User: My target is a Mut7-C RNAse domain-containing protein from Halobacteria, or possibly one domain of it. Where does my 87-residue minibinder sit?

Target: MGRRFFLDVMLGSLSTYLRMCGYDAAYALDRGVEADDAILELAGTEDRTLVTRDVQLAERADDAFLIESLDVRDQLRELRNDGVNLSLSEPARCSSCNGKLVRDDGPAPDHAPDGKPVWRCRDCGKRFWKGSHWESVERTLSEL

Starting binder: MSFDERLLRRLFELLALLIGGEIDAMEFKDKLEAAAEEELDIDTRGGSYGERRARQFAQFATFRAAMKEQPDMTEEELIAYLKARYQ

The two are predicted to dock like this:
Amino acid sequence: MGRRFFLDVMLGSLSTYLRMCGYDAAYALDRGVEADDAILELAGTEDRTLVTRDVQLAERADDAFLIESLDVRDQLRELRNDGVNLSLSEPARCSSCNGKLVRDDGPAPDHAPDGKPVWRCRDCGKRFWKGSHWESVERTLSEL
Amino acid sequence: MSFDERLLRRLFELLALLIGGEIDAMEFKDKLEAAAEEELDIDTRGGSYGERRARQFAQFATFRAAMKEQPDMTEEELIAYLKARYQ
């Protein structure tokens, strides 16, 4: 269950979905890297499965998953078919930066719904709640 | 047609869907990413993925340079500008 990913530059949308599903999913552009050697080094030293559409890069990695599809819904199906659990249960990872989320019991943000739980990213401070974005992802995952 | 023209046309098509409420913001981002990748797949000049991506990035920089006449345009102003154009 603690499978950790490193997503290549072309998989920004996929990284967002994986983080919302609770996975530790690093993304190349968040790290400021896009060169093949840098990606391979980070994925290897951090013990992450490299996820990429680049066949040559995947062949060079010790642990890689080759994504064939362009559309993120089909990419999610490819991961699910490989046994990756894709479910939303409780916000655990920041979809923006991959930081861990914690409950935020402070004053609700101005735009947050009254009475709903709020989470905060420990790394970037961004706030999250189960609103329309959450429901959109729920729908997408249910239709896979 | 050039890369700038193809990707810009795709951007306008997706933006019209977003403004019209047919897709949400997450779908817009997802589909734009897929469109950019599709352009890399059909790049007839060939080369490795990295070489094709470098060409796409250079062409995107050219597009950004062409748009520089509006350096202080906010996201809301950009949307309004595109709405007026896409009518």

Expert: Its second helix lies across the target's Met10, Gly12, Ser13, Tyr17, Arg53 and Leu70. All structures and binding effects here come from prediction, not laboratory measurement. Each trial is compared with the parent sequence, the best design so far.

User: I'm tempted to drop threonine in place of the binder's Glu33. Would I miss a better binder?

Expert: No, drop it; predicted binding declines sharply. Glu33, in helix 2, hydrogen-bonds to the target's Gly12 and Ser13 backbone and the Ser13 side chain. Threonine probably cannot reach them, and no reliable pose emerges.

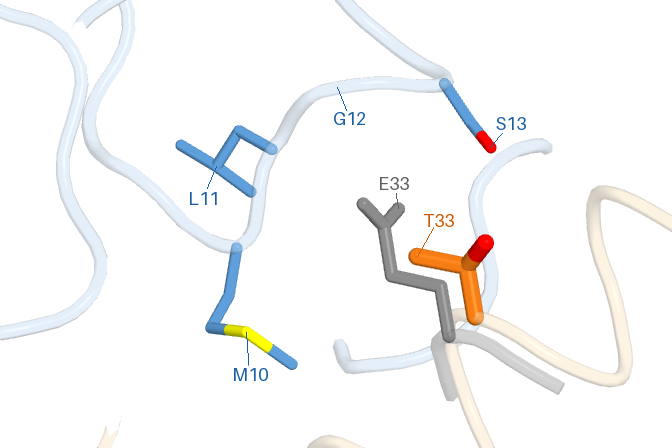
Threonine (orange) in place of Glu33 (gray), with target Met10 through Ser13 (blue). These views use one predicted model apiece and draw its polar contacts as dashes; the text goes by what most predictions agree on, which may be fewer bonds.

User: Does leucine in place of Arg53 make a poorer binder?

Expert: Yes, a far poorer one in prediction. The binder's Arg53, in helix 3, rests against target Val9. With leucine, docking becomes uncertain, suggesting that hydrophobic contact alone is insufficient.

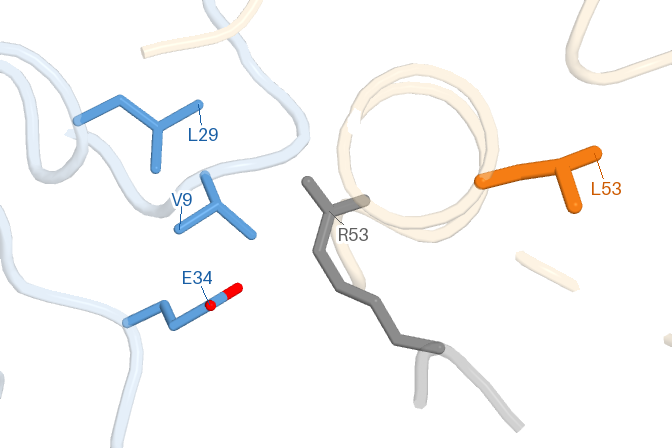
Leucine in place of Arg53, overlaid on the parent pose, with target Val9, Leu29 and Glu34.

User: Tag glutamate in place of the same Arg53: better, worse or tie.

Expert: Worse, by a wide predicted margin. No dependable arrangement replaces the contact with target Val9. Like leucine, glutamate lacks arginine's reach and positive charge, either of which may matter.

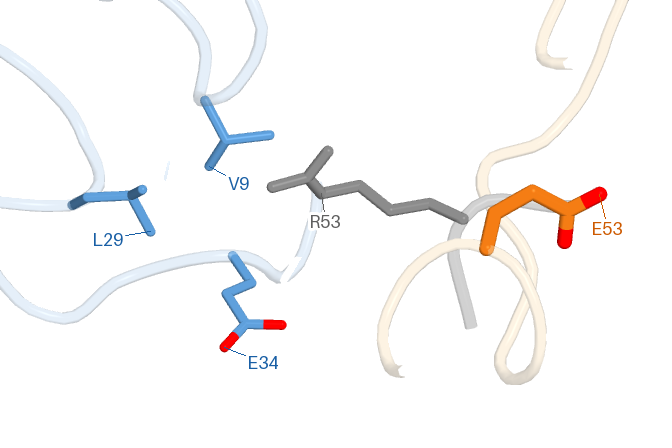
Glutamate in place of Arg53, with target Val9, Leu29 and Glu34.

User: With glutamate in place of Thr44, does the binder become less sticky?

Expert: Yes, less sticky as modelled. Neither residue makes steady contact from this helix 2 position. The pose shifts, but the contacts don't explain the decline.

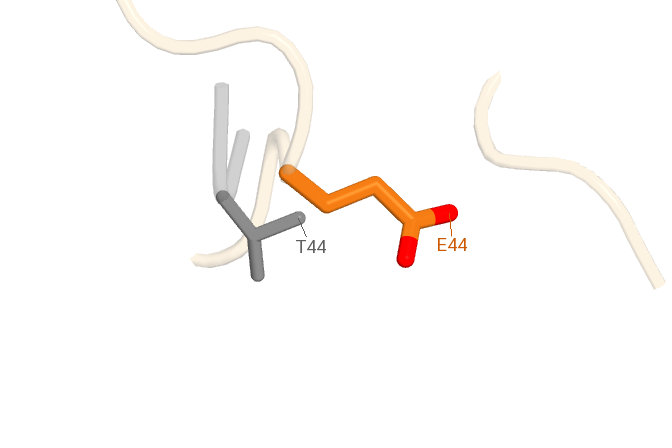
Glutamate in place of Thr44, with the parent overlaid on the new pose.

User: Would dropping alanine in place of Glu33 mean missing a better binder?

Expert: No, computed binding falls steeply. Alanine removes the carboxylate that engages target Gly12 and Ser13, and the binder has no convincing placement. Those hydrogen bonds appear to anchor it.

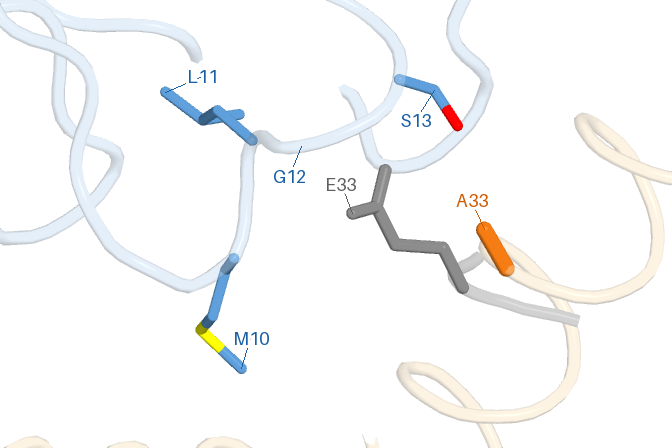
Alanine in place of Glu33, with target Met10 through Ser13.

User: Is the binder poorer with arginine in place of Asp24?

Expert: Yes, it is predicted to be much poorer. From a loop, Asp24 hydrogen-bonds to target Ser136 and forms a salt bridge with Arg139. Reversing the charge plausibly brings repulsion, and no trustworthy pose remains.

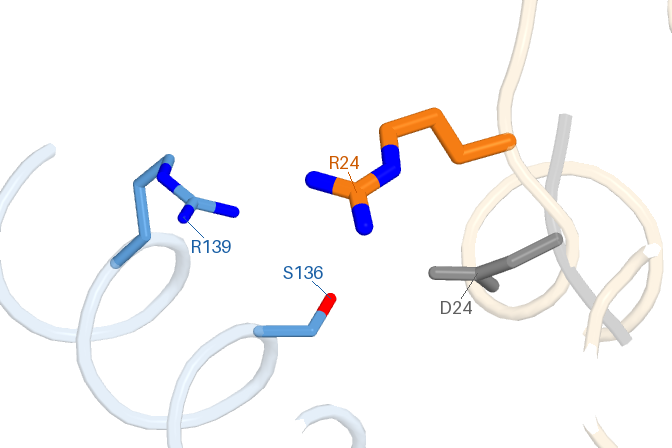
Arginine in place of Asp24, with target Ser136 and Arg139.

User: Better, worse or tie for glutamine in place of Lys29?

Expert: Worse, in prediction. Lys29, in helix 2, grazes target Ser13, while glutamine brushes Thr16 too. Binder Asp24 loses its hydrogen bond to target Ser136, so the cost may be indirect.

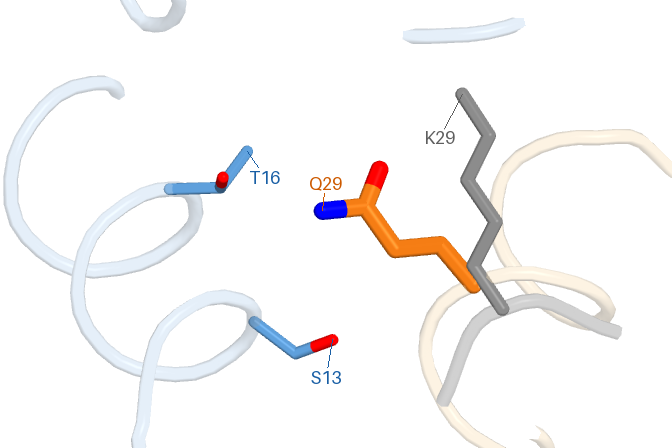
Glutamine in place of Lys29, with target Ser13 and Thr16.

User: Does glutamine in place of Asp41 make the binder less sticky?

Expert: Yes, it is expected to be less sticky. Asp41, in helix 2, forms a salt bridge with target Arg53. Neutral glutamine only skims that arginine and Leu70, and the binder moves, probably for want of the charge pair.

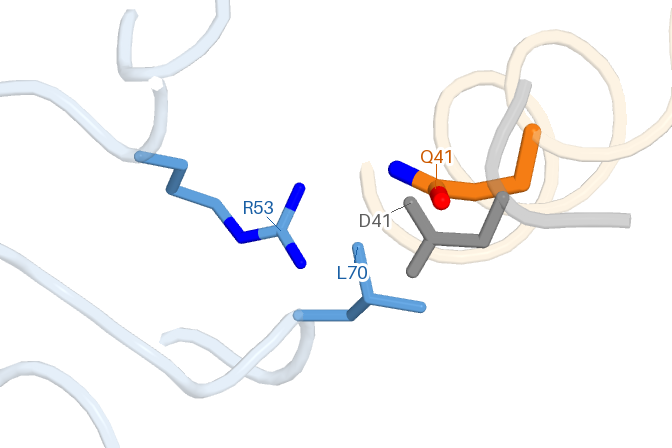
Glutamine in place of Asp41, with target Arg53 and Leu70.

User: I'm inclined to discard threonine in place of the binder's Asp30. Would I lose an improvement?

Expert: No, modelled binding declines. Asp30, in helix 2, hydrogen-bonds to target Ser13 and Tyr17, whereas threonine merely leans on Ser13 and Val72. The pose shifts, separating binder Met26 from target Val137 and binder Glu38 from target Leu70.

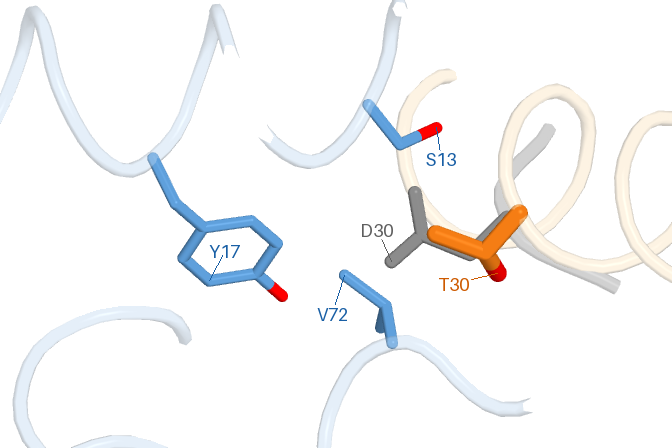
Threonine in place of Asp30, with target Ser13, Tyr17 and Val72.

User: Does tyrosine in place of Glu33 give a poorer binder?

Expert: Yes, far poorer by prediction. The grip on target Gly12 and Ser13 gives way to an uncertain placement. Small and bulky replacements both fare badly, suggesting that this spot needs glutamate's charge and shape.

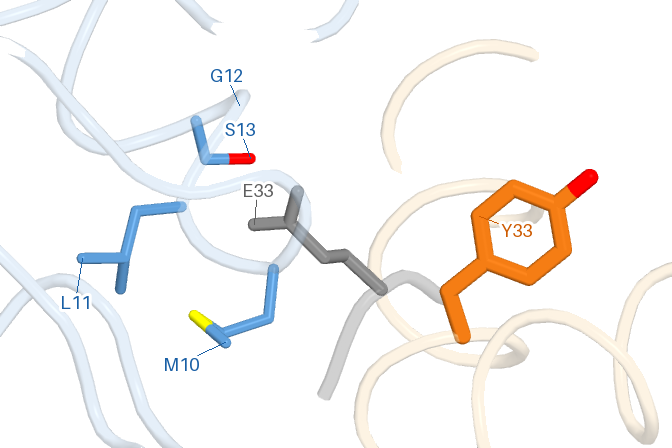
Tyrosine in place of Glu33, overlaid on the parent pose, with target Met10 through Ser13.

User: How would you tag tyrosine in place of Asp41?

Expert: Worse, as computed. The salt bridge with target Arg53 becomes a glancing contact. The shifted binder gains contacts, including its Asp30 with target Arg73, but loses hydrogen bonds to target Gly12, Ser13 and Ser136. Again, the negative charge seems important.

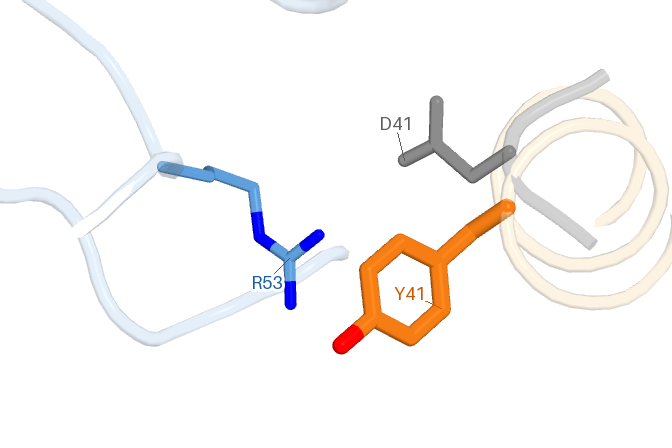
Tyrosine in place of Asp41, with target Arg53 and the parent overlaid on the new pose.

User: With asparagine in place of Glu37, is the binder less sticky?

Expert: No, it is predicted to be stickier. Glu37, in helix 2, touches target Met10 and Leu70 and pairs with target Arg53. In a shifted pose, asparagine keeps only Met10 but hydrogen-bonds to its backbone, which may suit a shorter, neutral amide. This becomes the parent sequence.

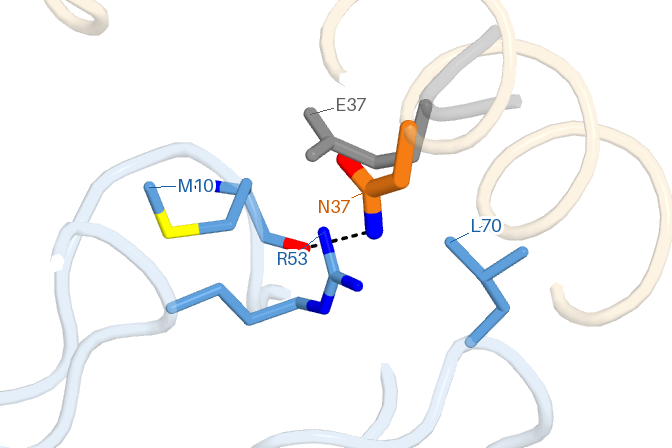
Asparagine in place of Glu37, with target Met10, Arg53 and Leu70.

User: If I drop arginine in place of Phe12, do I miss a better binder?

Expert: Yes, keep it; predicted binding improves greatly. Neither residue steadily touches the target from helix 1, so direct contact offers no explanation. As the pose shifts, binder Met26, Asp30 and Tyr49 gain packing against target Thr16, Tyr17 and Asp36 respectively, while binder Arg53 leaves target Val9. Arg12 joins Asn37 in the parent sequence.

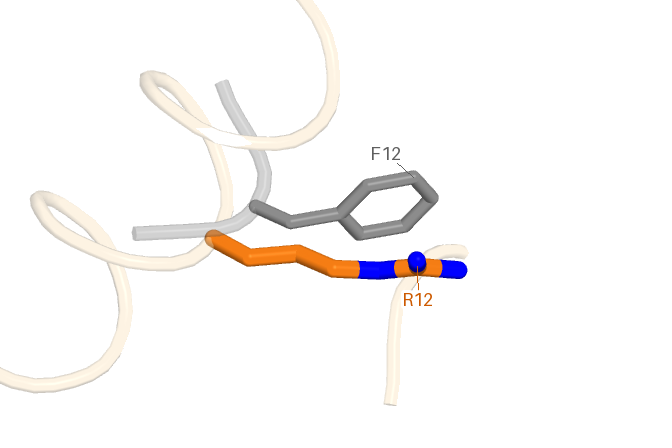
Arginine in place of Phe12, with no target residue close enough to draw.

User: Is the variant with glutamate in place of Pro71 a poorer binder?

Expert: No, it is modelled as better. Pro71, in helix 3, hardly reaches target Lys126. Glutamate forms a salt bridge with it and hydrogen-bonds to target Ser96, which likely outweighs packing lost at target Thr16, Leu11 and Val33. Binder Arg64 also gains target Tyr27 and Ser96, though it nears the like-charged Arg19. The substitution carries forward.

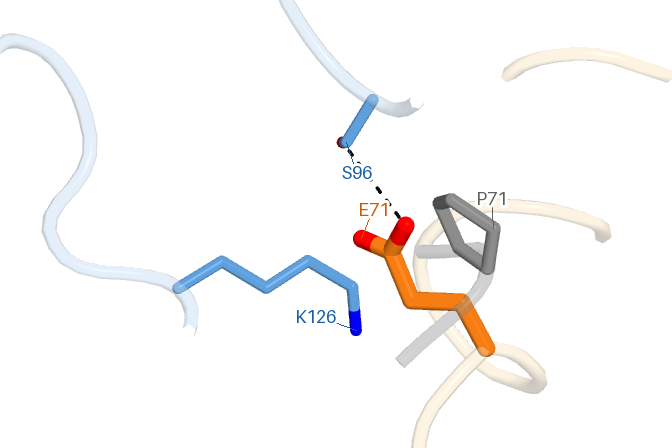
Glutamate in place of Pro71, with target Ser96 and Lys126.

User: Tag tyrosine in place of Lys31: better, worse or tie.

Expert: A predicted tie. Lys31, in helix 2, grazes target Asp71, while tyrosine lies against target Arg73 and hydrogen-bonds to it. Binder Thr74 loses target His111, perhaps offsetting that gain. The parent sequence stays.

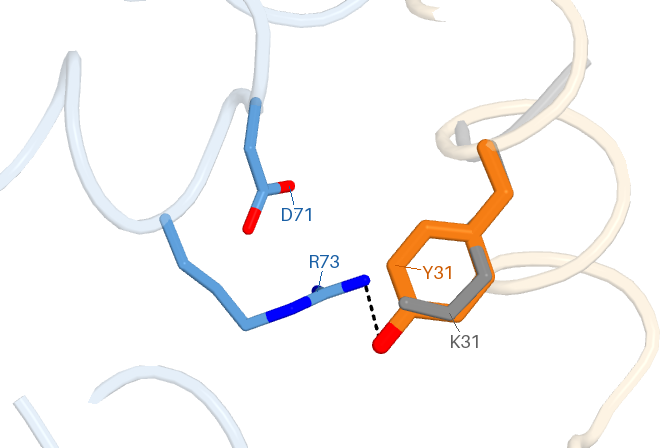
Tyrosine in place of Lys31, with target Asp71 and Arg73.

User: Does isoleucine in place of Met26 leave the binder less sticky?

Expert: No, about equally sticky in prediction. Met26, in helix 2, nestles against target Tyr17, His133 and Val137, and isoleucine retains only His133. A new hydrogen bond from binder Asn37 to target Arg53 may compensate. Methionine stays.

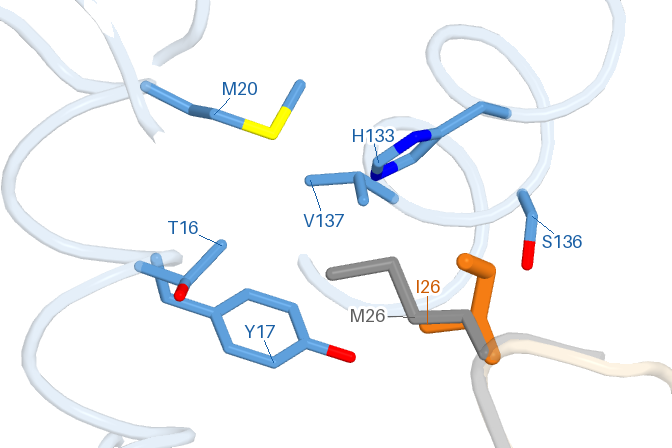
Isoleucine in place of Met26, with target residues including Tyr17, His133 and Val137.

User: Would omitting isoleucine in place of Phe57 cost me a better binder?

Expert: No, expected binding is about the same. Phe57, in helix 3, covers target Val9, Ala28, Leu29 and Glu34. Isoleucine keeps Val9 and Glu34 while contacts elsewhere rearrange, so a smaller hydrophobic residue seems adequate. The parent sequence is unchanged.

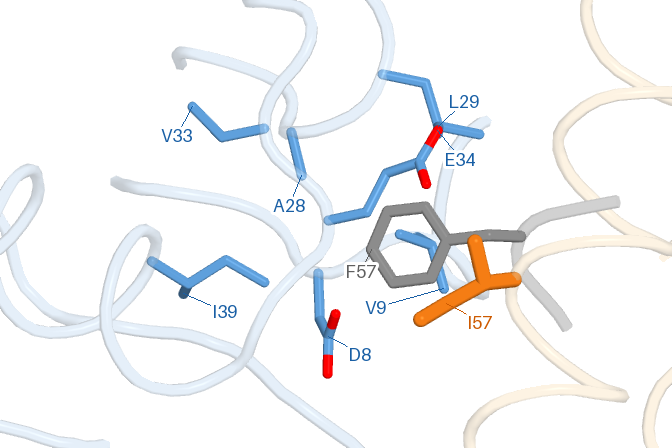
Isoleucine in place of Phe57, with target residues including Val9, Ala28, Leu29 and Glu34.

User: Which design ranks highest overall?

Expert: The one carrying Arg12, Asn37 and Glu71, predicted to bind far better than the start.

Its sequence: MSFDERLLRRLRELLALLIGGEIDAMEFKDKLEAAANEELDIDTRGGSYGERRARQFAQFATFRAAMKEQEDMTEEELIAYLKARYQ

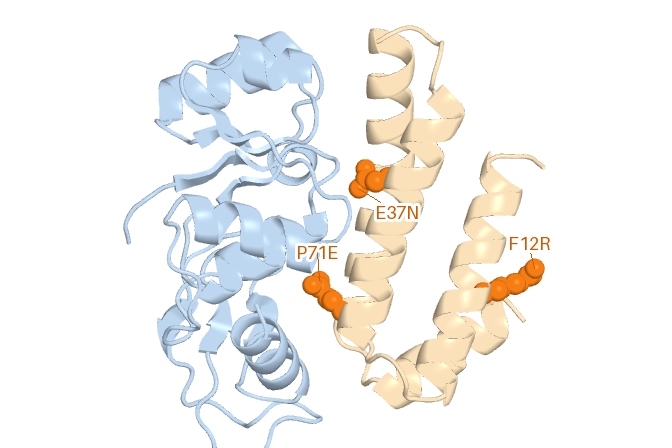
The final complex, with the target pale blue, the binder pale orange and substituted side chains as orange spheres.

User: What does this target want from a binder?

Expert: The predictions favor well-placed acidic side chains: Glu33 at target Gly12 and Ser13, Asp24 at target Arg139, Asp30 at target Ser13 and Tyr17, Asp41 at target Arg53, and Glu71 at target Lys126. At binder position 37, they prefer a short amide against the target's Met10 backbone.

They also favor binder Arg53, which in the final complex pairs with target Asp8, Asp36 and Asp54, and arginine over phenylalanine at position 12, outside the contact surface. Binder positions 26 and 57 supply hydrophobic packing, and each tolerates isoleucine.

They disfavor replacing the binder's Glu33 or Arg53 and reversing the charge of Asp24. Less severely, they disfavor neutralizing its Asp30 or Asp41, glutamine at position 29 and glutamate at position 44.